An arginine dominates this site, projecting from a helix of the target toward acidic and leucine side chains of the starting binder. The target is a RimK-like ATPgrasp N-terminal domain-containing protein from Methanomicrobiales archaeon HGW-Methanomicrobiales-3, and the binder is an 88-residue helical minibinder. Nothing here has been measured: every structure and every effect on binding is a model's prediction.

Target sequence: MSEQYGYKTEPYYTILSHELKGEEVSPDSRSVLDASVVPLCLLRASRAGIPVADCVIAQECIRFPAILYGLNYFSCTSGYTVVRDPAAAKDLIRHITNSGKYPYCYQPLSADDDVIEVTVIFGRAGSSDDAVRDCAPRLYAEFRIPLMTLILIRNKDGVRLSAIAPARYPALPPAERSLLRSYLSGQVFL

Starting binder: QRLEILIFLLSMSKDDFEELMSELLSDQKKLSDEKSEIFLKKLISLRSAIVSAGESEDSDEDSEESSSFFNFLIFQFPLVFSKVFSSQ

Folding the sequences together gives this model.
């Protein structure tokens, strides 16, 4: 299991149980669910003023290249797949929808778009990109998920949120593992 | 802030938690920070005690008590935690 708070995990049900008793928790179950379902994640981020990708639901993917997501799918740390032609899209759609049992969405990409993954640790990103450094703390404030992989669409005009993928400590690159340990040391041992 | 960190640590899988704690302990040992090592060992013991209490095979009957105990640790523990470990 690579999802720490993901839907159907023991931590998720523990959070939900406390909320059903009227107790405050962080992250709350709504935030965990919203983060794991791309259209809900983007809607919530957009309402908070965060730039988001165009996302097309329940329509045939006819624009390429595009990022495809299953709507109840929450991938491992690399989190996304770009398709560049209809044949590749059909193969992936069949897989991520379990042969049409589940819906999917797609996010068209322009030629100048670059897809990047950024680890965010309690709202902090190790990126030197100002647009990333601006959106990371805002996304943490909105969702309160301590470890996130942001999937971002970047071009010369800035970044747009594509999705939030789960992150696990052992899967983090060495620099991000060190960042987390340094953060914890500064907050716990003072 | 400390509550969010505590929830993060207690919500990690056992394997992820052990890997993180092992590396934190290694960092503190390299710095010869004995107080931080003792603190981390107490935190490891605390998590083990909480998990054991929640994994009681009578937990269906005690699930409200386990939830109340876990909830106490989530809401109240940052204050208790700070006082117990702030003798540093």

That arginine is the target's R181. Each candidate below makes replacements in the working design, the best binder so far, and is compared with it. Replaced residues always belong to the binder, and the partners they touch belong to the target.

## Candidate 1: helices 1 and 2

The replacements are E4->K, F8->M, E19->R and E23->R. In helix 1, E4 pairs with the target's R144 and Y140, while F8 nestles against F122, P146, L147 and L180. In helix 2, E19 forms a salt bridge to R177, and E23 bridges R177 and R181.

The candidate ranks far lower, with no reliable binding mode. Positive charges facing arginines probably cause repulsion, though no replacement is tested separately.

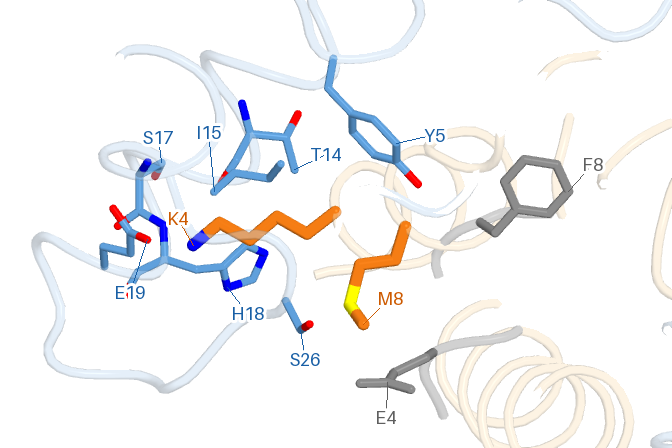
F8->M and E4->K, overlaid on the earlier pose near target Y5, T14, H18 and S26, with old side chains gray, new ones orange and target residues blue. These views use one predicted model apiece and draw its polar contacts as dashes; the description keeps to bonds found in a majority of the models.

## Candidate 2: positions 8, 16, 23 and 27

Next come F8->E, D16->L, E23->F and D27->Y. F8 occupies its hydrophobic patch, and the helix 2 acids pair with target arginines: D16 with R168, E23 with R177 and R181, and D27 with R181.

This set is predicted to impair binding severely, and the model cannot place the binder with confidence. Putting charge in a greasy patch while removing it opposite the arginines likely mismatches both surfaces.

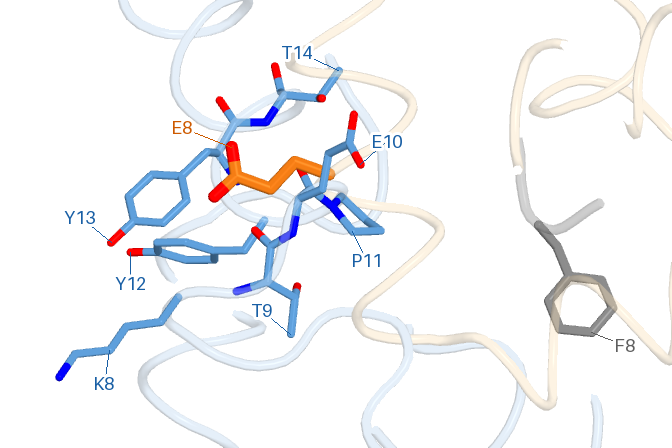
F8->E, overlaid on the earlier pose near target K8, P11, Y12 and Y13.

## Candidate 3: around the rim

This candidate combines S11->Y, Q28->V, F39->M and N71->Y. S11 touches the target's Y5, Q28 hydrogen-bonds to S185, F39 rests on V188 and F189, and N71 meets H18.

Its rank is about unchanged, so the starting design stays. In a shifted pose, Y11 touches the target's T14, Y71 hydrogen-bonds to the target's E23, M39 keeps F189 and V28 loses contact. These outer contacts appear interchangeable.

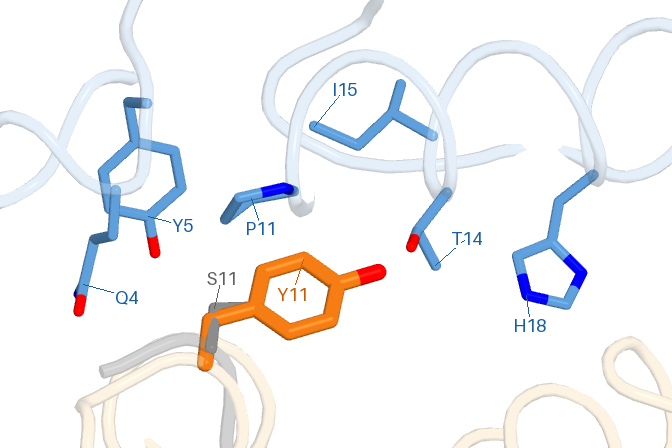
S11->Y beside target Y5, P11, T14 and H18.

## Candidate 4: position 16

D16->W replaces the helix 2 aspartate that pairs with the target's R168 and leans on P170.

The result ranks far lower and has no dependable pose. A bulky neutral ring cannot make the salt bridge and may not fit here.

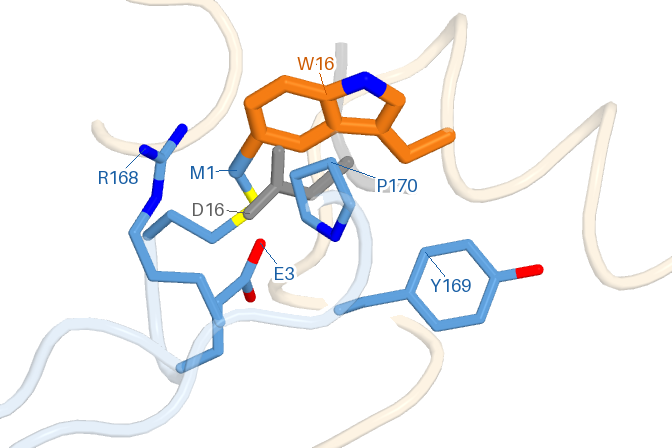
D16->W beside target R168, Y169 and P170.

## Candidate 5: positions 5, 11, 24 and 52

Here the replacements are I5->S, S11->N, L24->M and S52->T. I5 lies against the target's F122, Y183, L184 and Q187, S11 touches Y5, and L24 touches R181. S52, in helix 3, has no lasting partner.

The combination is predicted to improve binding and becomes the working design. S5 only grazes the old partners, N11 and T52 make no stable contact, and M24 spreads over R181, L184, S185 and F189. The pose shifts, and the binder's F8 gains L184. A smaller residue 5 and a longer, flexible residue 24 may seat the helices better, but credit cannot be divided.

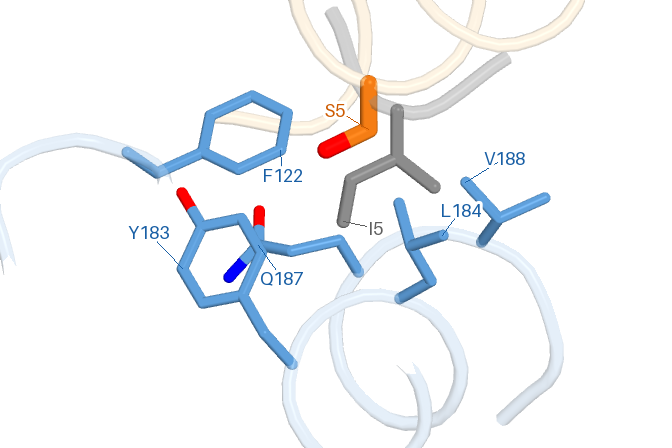
I5->S beside target F122, Y183, L184, Q187 and V188.

## Candidate 6: positions 4, 19, 20 and 70

E4->P, E19->R, L20->G and F70->E are tried together. E4 and E19 pair with the target's R144 and R177 respectively, L20 covers Y169, R181 and L184, and F70 touches Y73.

The candidate ranks far lower, without a trustworthy pose. Besides removing charge pairs and packing, it introduces proline and glycine, which could destabilize the helices.

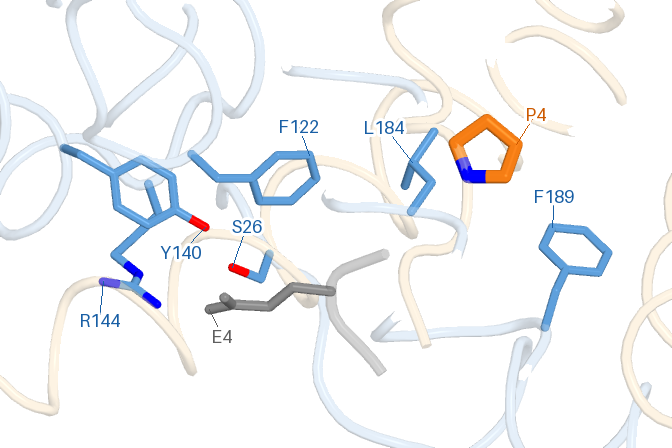
E4->P, overlaid on the earlier pose near target F122, Y140 and R144.

## Candidate 7: position 23

E23->W changes the glutamate that hydrogen-bonds to the target's Y169 and bridges R177 and R181.

This alone is predicted to impair binding greatly, leaving the binder's placement uncertain. Tryptophan can stack on arginine, but apparently cannot stand in for a carboxylate in this polar cluster.

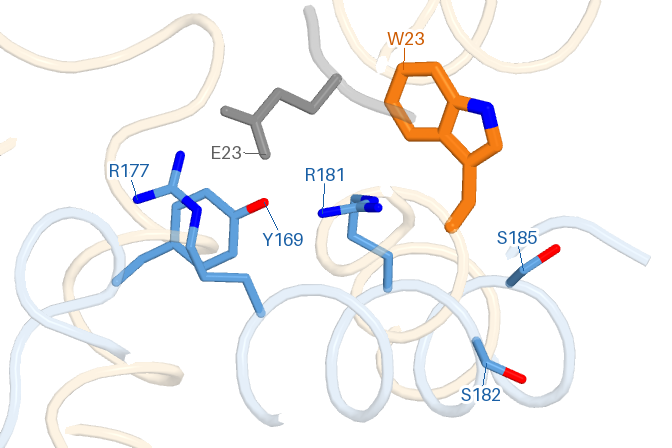
E23->W, overlaid on the earlier pose near target Y169, R177 and R181.

## Candidate 8: aspartate and glutamate

D16->E lengthens the acid that contacts the target's R168 and P170.

It ranks lower. E16 keeps the salt bridge, but the pose shifts: binder R2 loses a hydrogen bond to Q187, L9 leaves V188 and E19 leaves Y169. The extra methylene may push the binder out of register, so length seems to matter alongside charge.

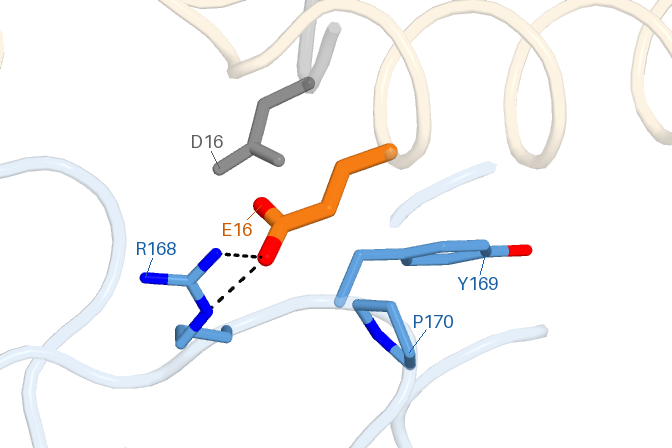
D16->E beside target R168, Y169 and P170.

## Candidate 9: aromatic side chains

The replacements are S5->Y, M12->W, D16->W and K41->W. S5 brushes the target around F122 and Q187, loop residue M12 brushes Y169, D16 pairs with R168, and K41 has no regular partner.

A far lower rank follows, with no convincing pose. D16->W was damaging by itself and could account for this, so little is learned about the others.

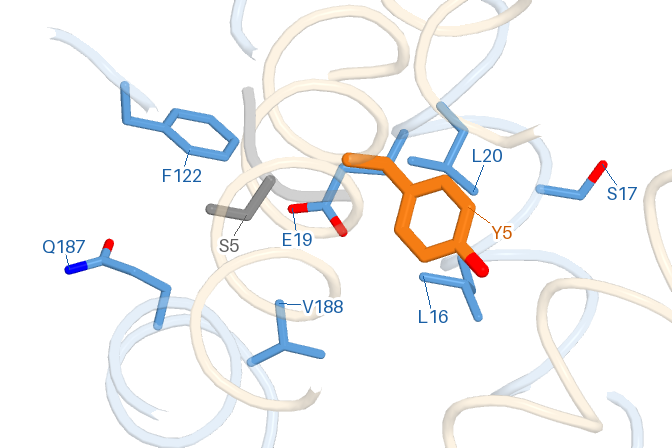
S5->Y, overlaid on the earlier pose near target F122, Q187 and V188.

## Candidate 10: helices 3 and 4

E55->K in helix 3 accompanies P78->K, F81->H and S82->Q in helix 4. None of the old residues holds a lasting contact with the target.

This candidate ranks higher and is carried forward. H81 rests on the target's F189 and hydrogen-bonds to its backbone, while K78 grazes L190. K55 and Q82 stay unengaged, and binder F39 and K42 release F189 as the pose shifts. The new contacts or the removal of a helical proline may help, though neither is isolated.

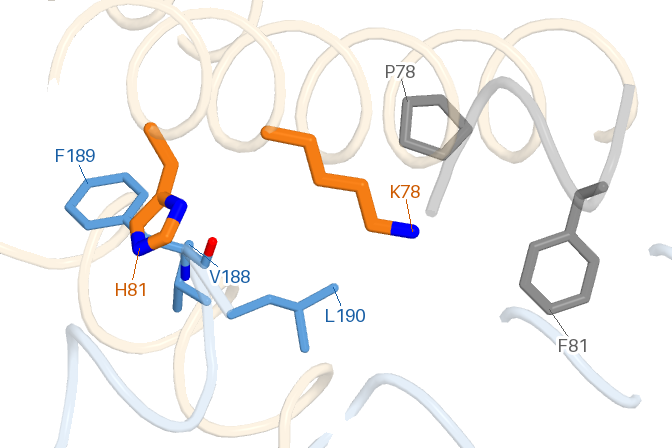
F81->H and P78->K near target V188, F189 and L190, with the old binder overlaid on the new pose.

## Candidate 11: helices 2 and 4

This set comprises L20->E, D27->G, E64->W and F77->Y. L20 covers the target's Y169, R181 and L184, D27 pairs with R181, and F77 lies on V188 and F189. E64 has no steady partner.

The predicted effect is a large impairment of binding, with no well-defined pose. Burying an acid at position 20 and removing one at 27 are plausible causes.

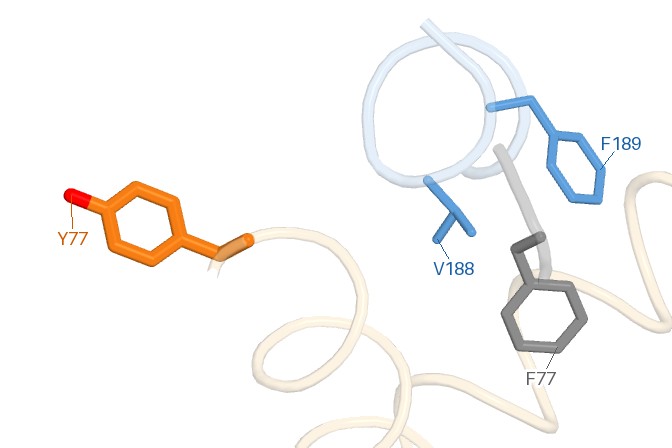
F77->Y, overlaid on the earlier pose near target V188 and F189.

## Candidate 12: positions 3, 4, 61 and 77

The candidate carries L3->S, E4->Q, E61->K and F77->Y. E4 engages the target's Y140 and R144, F77 touches V188 and F189, and L3 and E61 make no lasting contact.

It ranks lower. Q4 hydrogen-bonds to S26, Y140 and R144 but cannot form a salt bridge, and Y77 retains only F189. Neutral hydrogen bonds may be a poor exchange for the charge pair, although the other replacements could contribute.

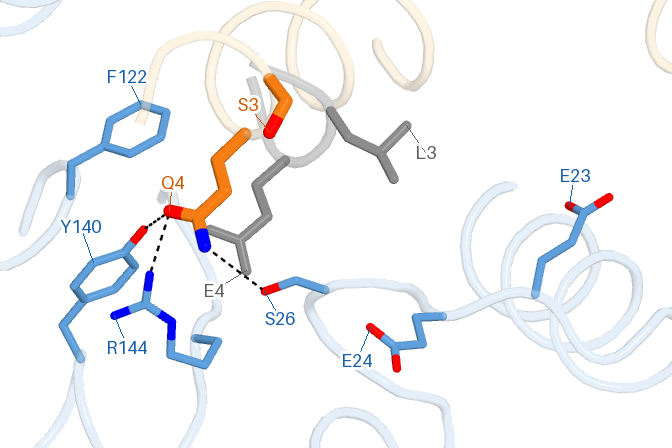
E4->Q and L3->S near target S26, F122, Y140 and R144.

## Candidate 13: positions 2, 7, 19 and 20

Next are R2->K, I7->E, E19->L and L20->W. R2 touches the target's L190 and hydrogen-bonds to the Q187 backbone, I7 skims S26, E19 pairs with R177, and L20 covers Y169, R181 and L184.

Together they rank far lower. K2 bonds to the L190 backbone instead, and E7 still skims S26. L19 touches Y169 and P170 without the salt bridge, while W20 and binder D27 stop packing against R181. A looser hold on the arginines is the likely cost.

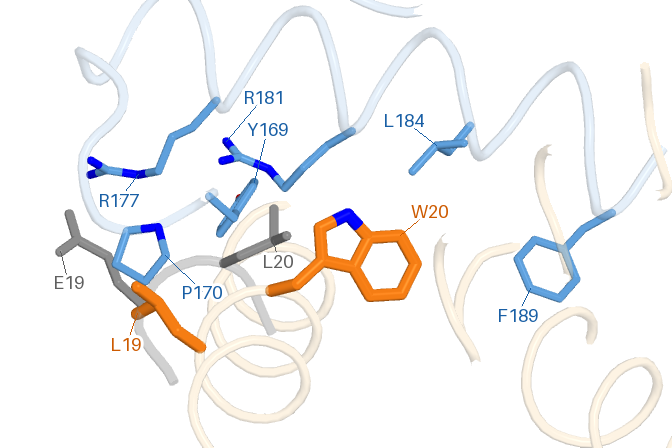
L20->W and E19->L near target Y169, P170, R177, R181 and L184.

## Candidate 14: positions 2, 8, 27 and 64

The replacements are R2->Y, F8->Y, D27->E and E64->S. R2 contacts the target's Q187 and L190, F8 fills the patch from F122 to L184, D27 pairs with R181, and E64 has no stable partner.

The set is predicted to impair binding sharply, and no credible pose emerges. A hydroxyl in the hydrophobic patch or a longer acid at 27 might be responsible, but the cause is unresolved.

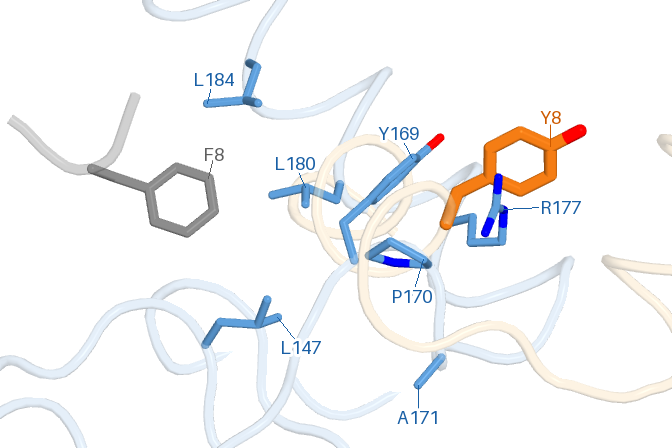
F8->Y, overlaid on the earlier pose near target L147, Y169, L180 and L184.

## Candidate 15: positions 23, 44, 72 and 81

E23->D joins I44->V, F72->Y and H81->N. E23 engages the target's Y169, R177 and R181, and H81 holds F189. Neither I44 nor F72 has a lasting contact.

The rank holds roughly level, and the working design is retained. In a shifted pose, D23 keeps Y169 and the R177 salt bridge but only packs against R181, while N81 lets go. A shorter acid seems tolerable at 23, and the H81 contact may be dispensable.

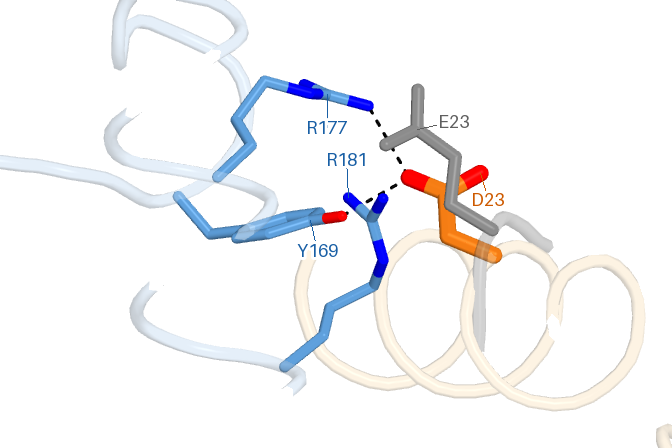
E23->D beside target Y169, R177 and R181.

## Candidate 16: positions 2, 7, 16 and 19

This candidate makes R2->E, I7->V, D16->E and E19->K. R2 meets the target's Q187 and L190, I7 skims S26, D16 pairs with R168, and E19 pairs with R177.

It ranks far lower. The pose shifts, with binder E2 on F189 and V7 still skimming S26. K19 now sits near R177, and E16 keeps R168 but approaches the target's E3. These like-charge encounters probably add to the penalty seen with D16->E alone.

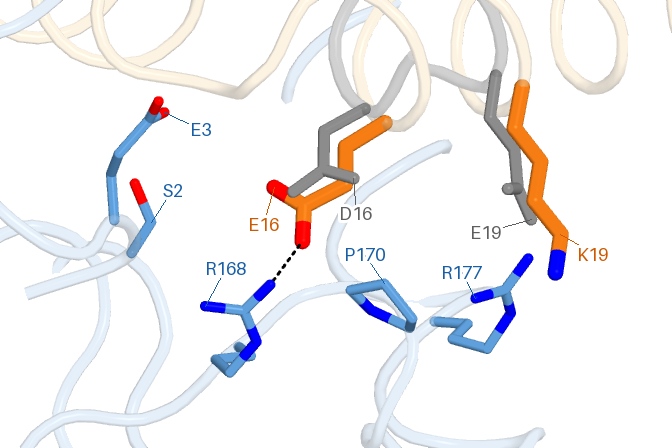
D16->E and E19->K near target E3, R168, P170 and R177, with the old binder overlaid on the new pose.

## Candidate 17: position 63

S63->P changes a serine near the start of helix 4 that has no steady contact with the target.

The replacement is predicted to improve binding and enters the working design. P63 makes no contact either, but the pose shifts: binder L3 reaches the target's L20, S5 hydrogen-bonds to Q187, and binder L20 leaves R181. Local contacts do not explain the gain, though proline may stiffen the start of the helix.

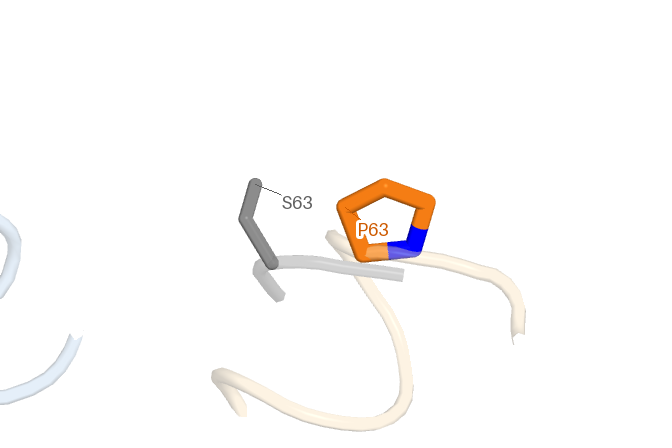
S63->P, with the old binder overlaid on the new pose and no target residue close enough to draw.

## Candidate 18: position 75

F75->K replaces a helix 4 ring that rests on the target's L190.

The candidate ranks far lower and is set aside. K75 finds no stable partner, and the pose shifts, undoing the contacts of binder L3 with the target's L20 and of S5 with Q187. The ring probably helps hold the target's tail or supports the binder's own fold.

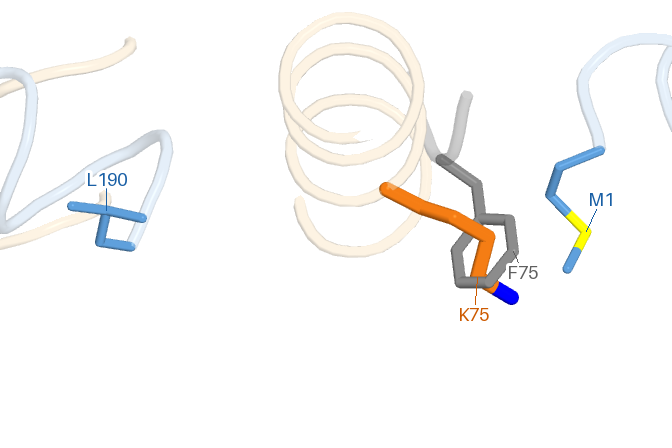
F75->K near target M1 and L190.

## What this target wants

The best design overall is candidate 17, which ranks far higher than the start and has a confidently predicted interface. It carries I5->S, S11->N, L24->M, S52->T, E55->K, S63->P, P78->K, F81->H and S82->Q.

Final binder: QRLESLIFLLNMSKDDFEELMSEMLSDQKKLSDEKSEIFLKKLISLRSAIVTAGKSEDSDEDPEESSSFFNFLIFQFKLVHQKVFSSQ

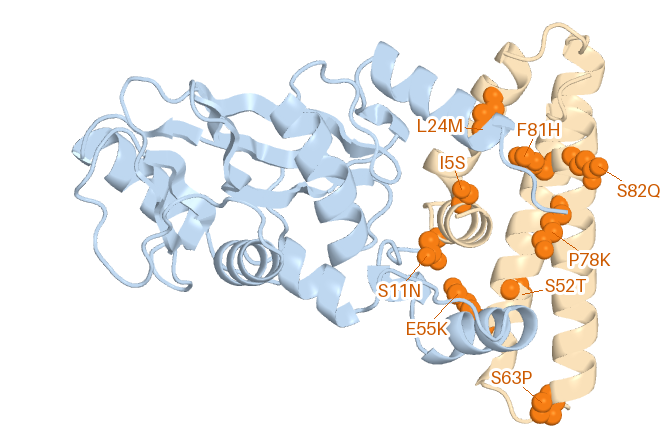
The final complex, with the target pale blue, the binder pale orange and side chains that differ from the start shown as orange spheres.

The predictions favor acids facing the target's arginines: binder E4 at R144, D16 at R168, E19 at R177, E23 between R177 and R181, and D27 at R181. Position 16 prefers aspartate, while 23 appears to accept either acid. Single replacements support these preferences only at 16 and 23, and the rest come from combinations.

They also favor hydrophobic side chains beside those charges: binder F8 in the patch of F122, P146, L147, L180 and L184, L20 on Y169 and L184, and M24 along R181, L184 and S185. In helix 4, F75 rests on the target's L190, with K78 and H81 meeting the tail at F189. A small residue suits position 5 in the best design, and proline suits 63.

What the predictions disfavor is positive charge opposite the arginines, tryptophan in place of the acids at 16 or 23, and charged side chains at the hydrophobic positions 8, 20 and 75.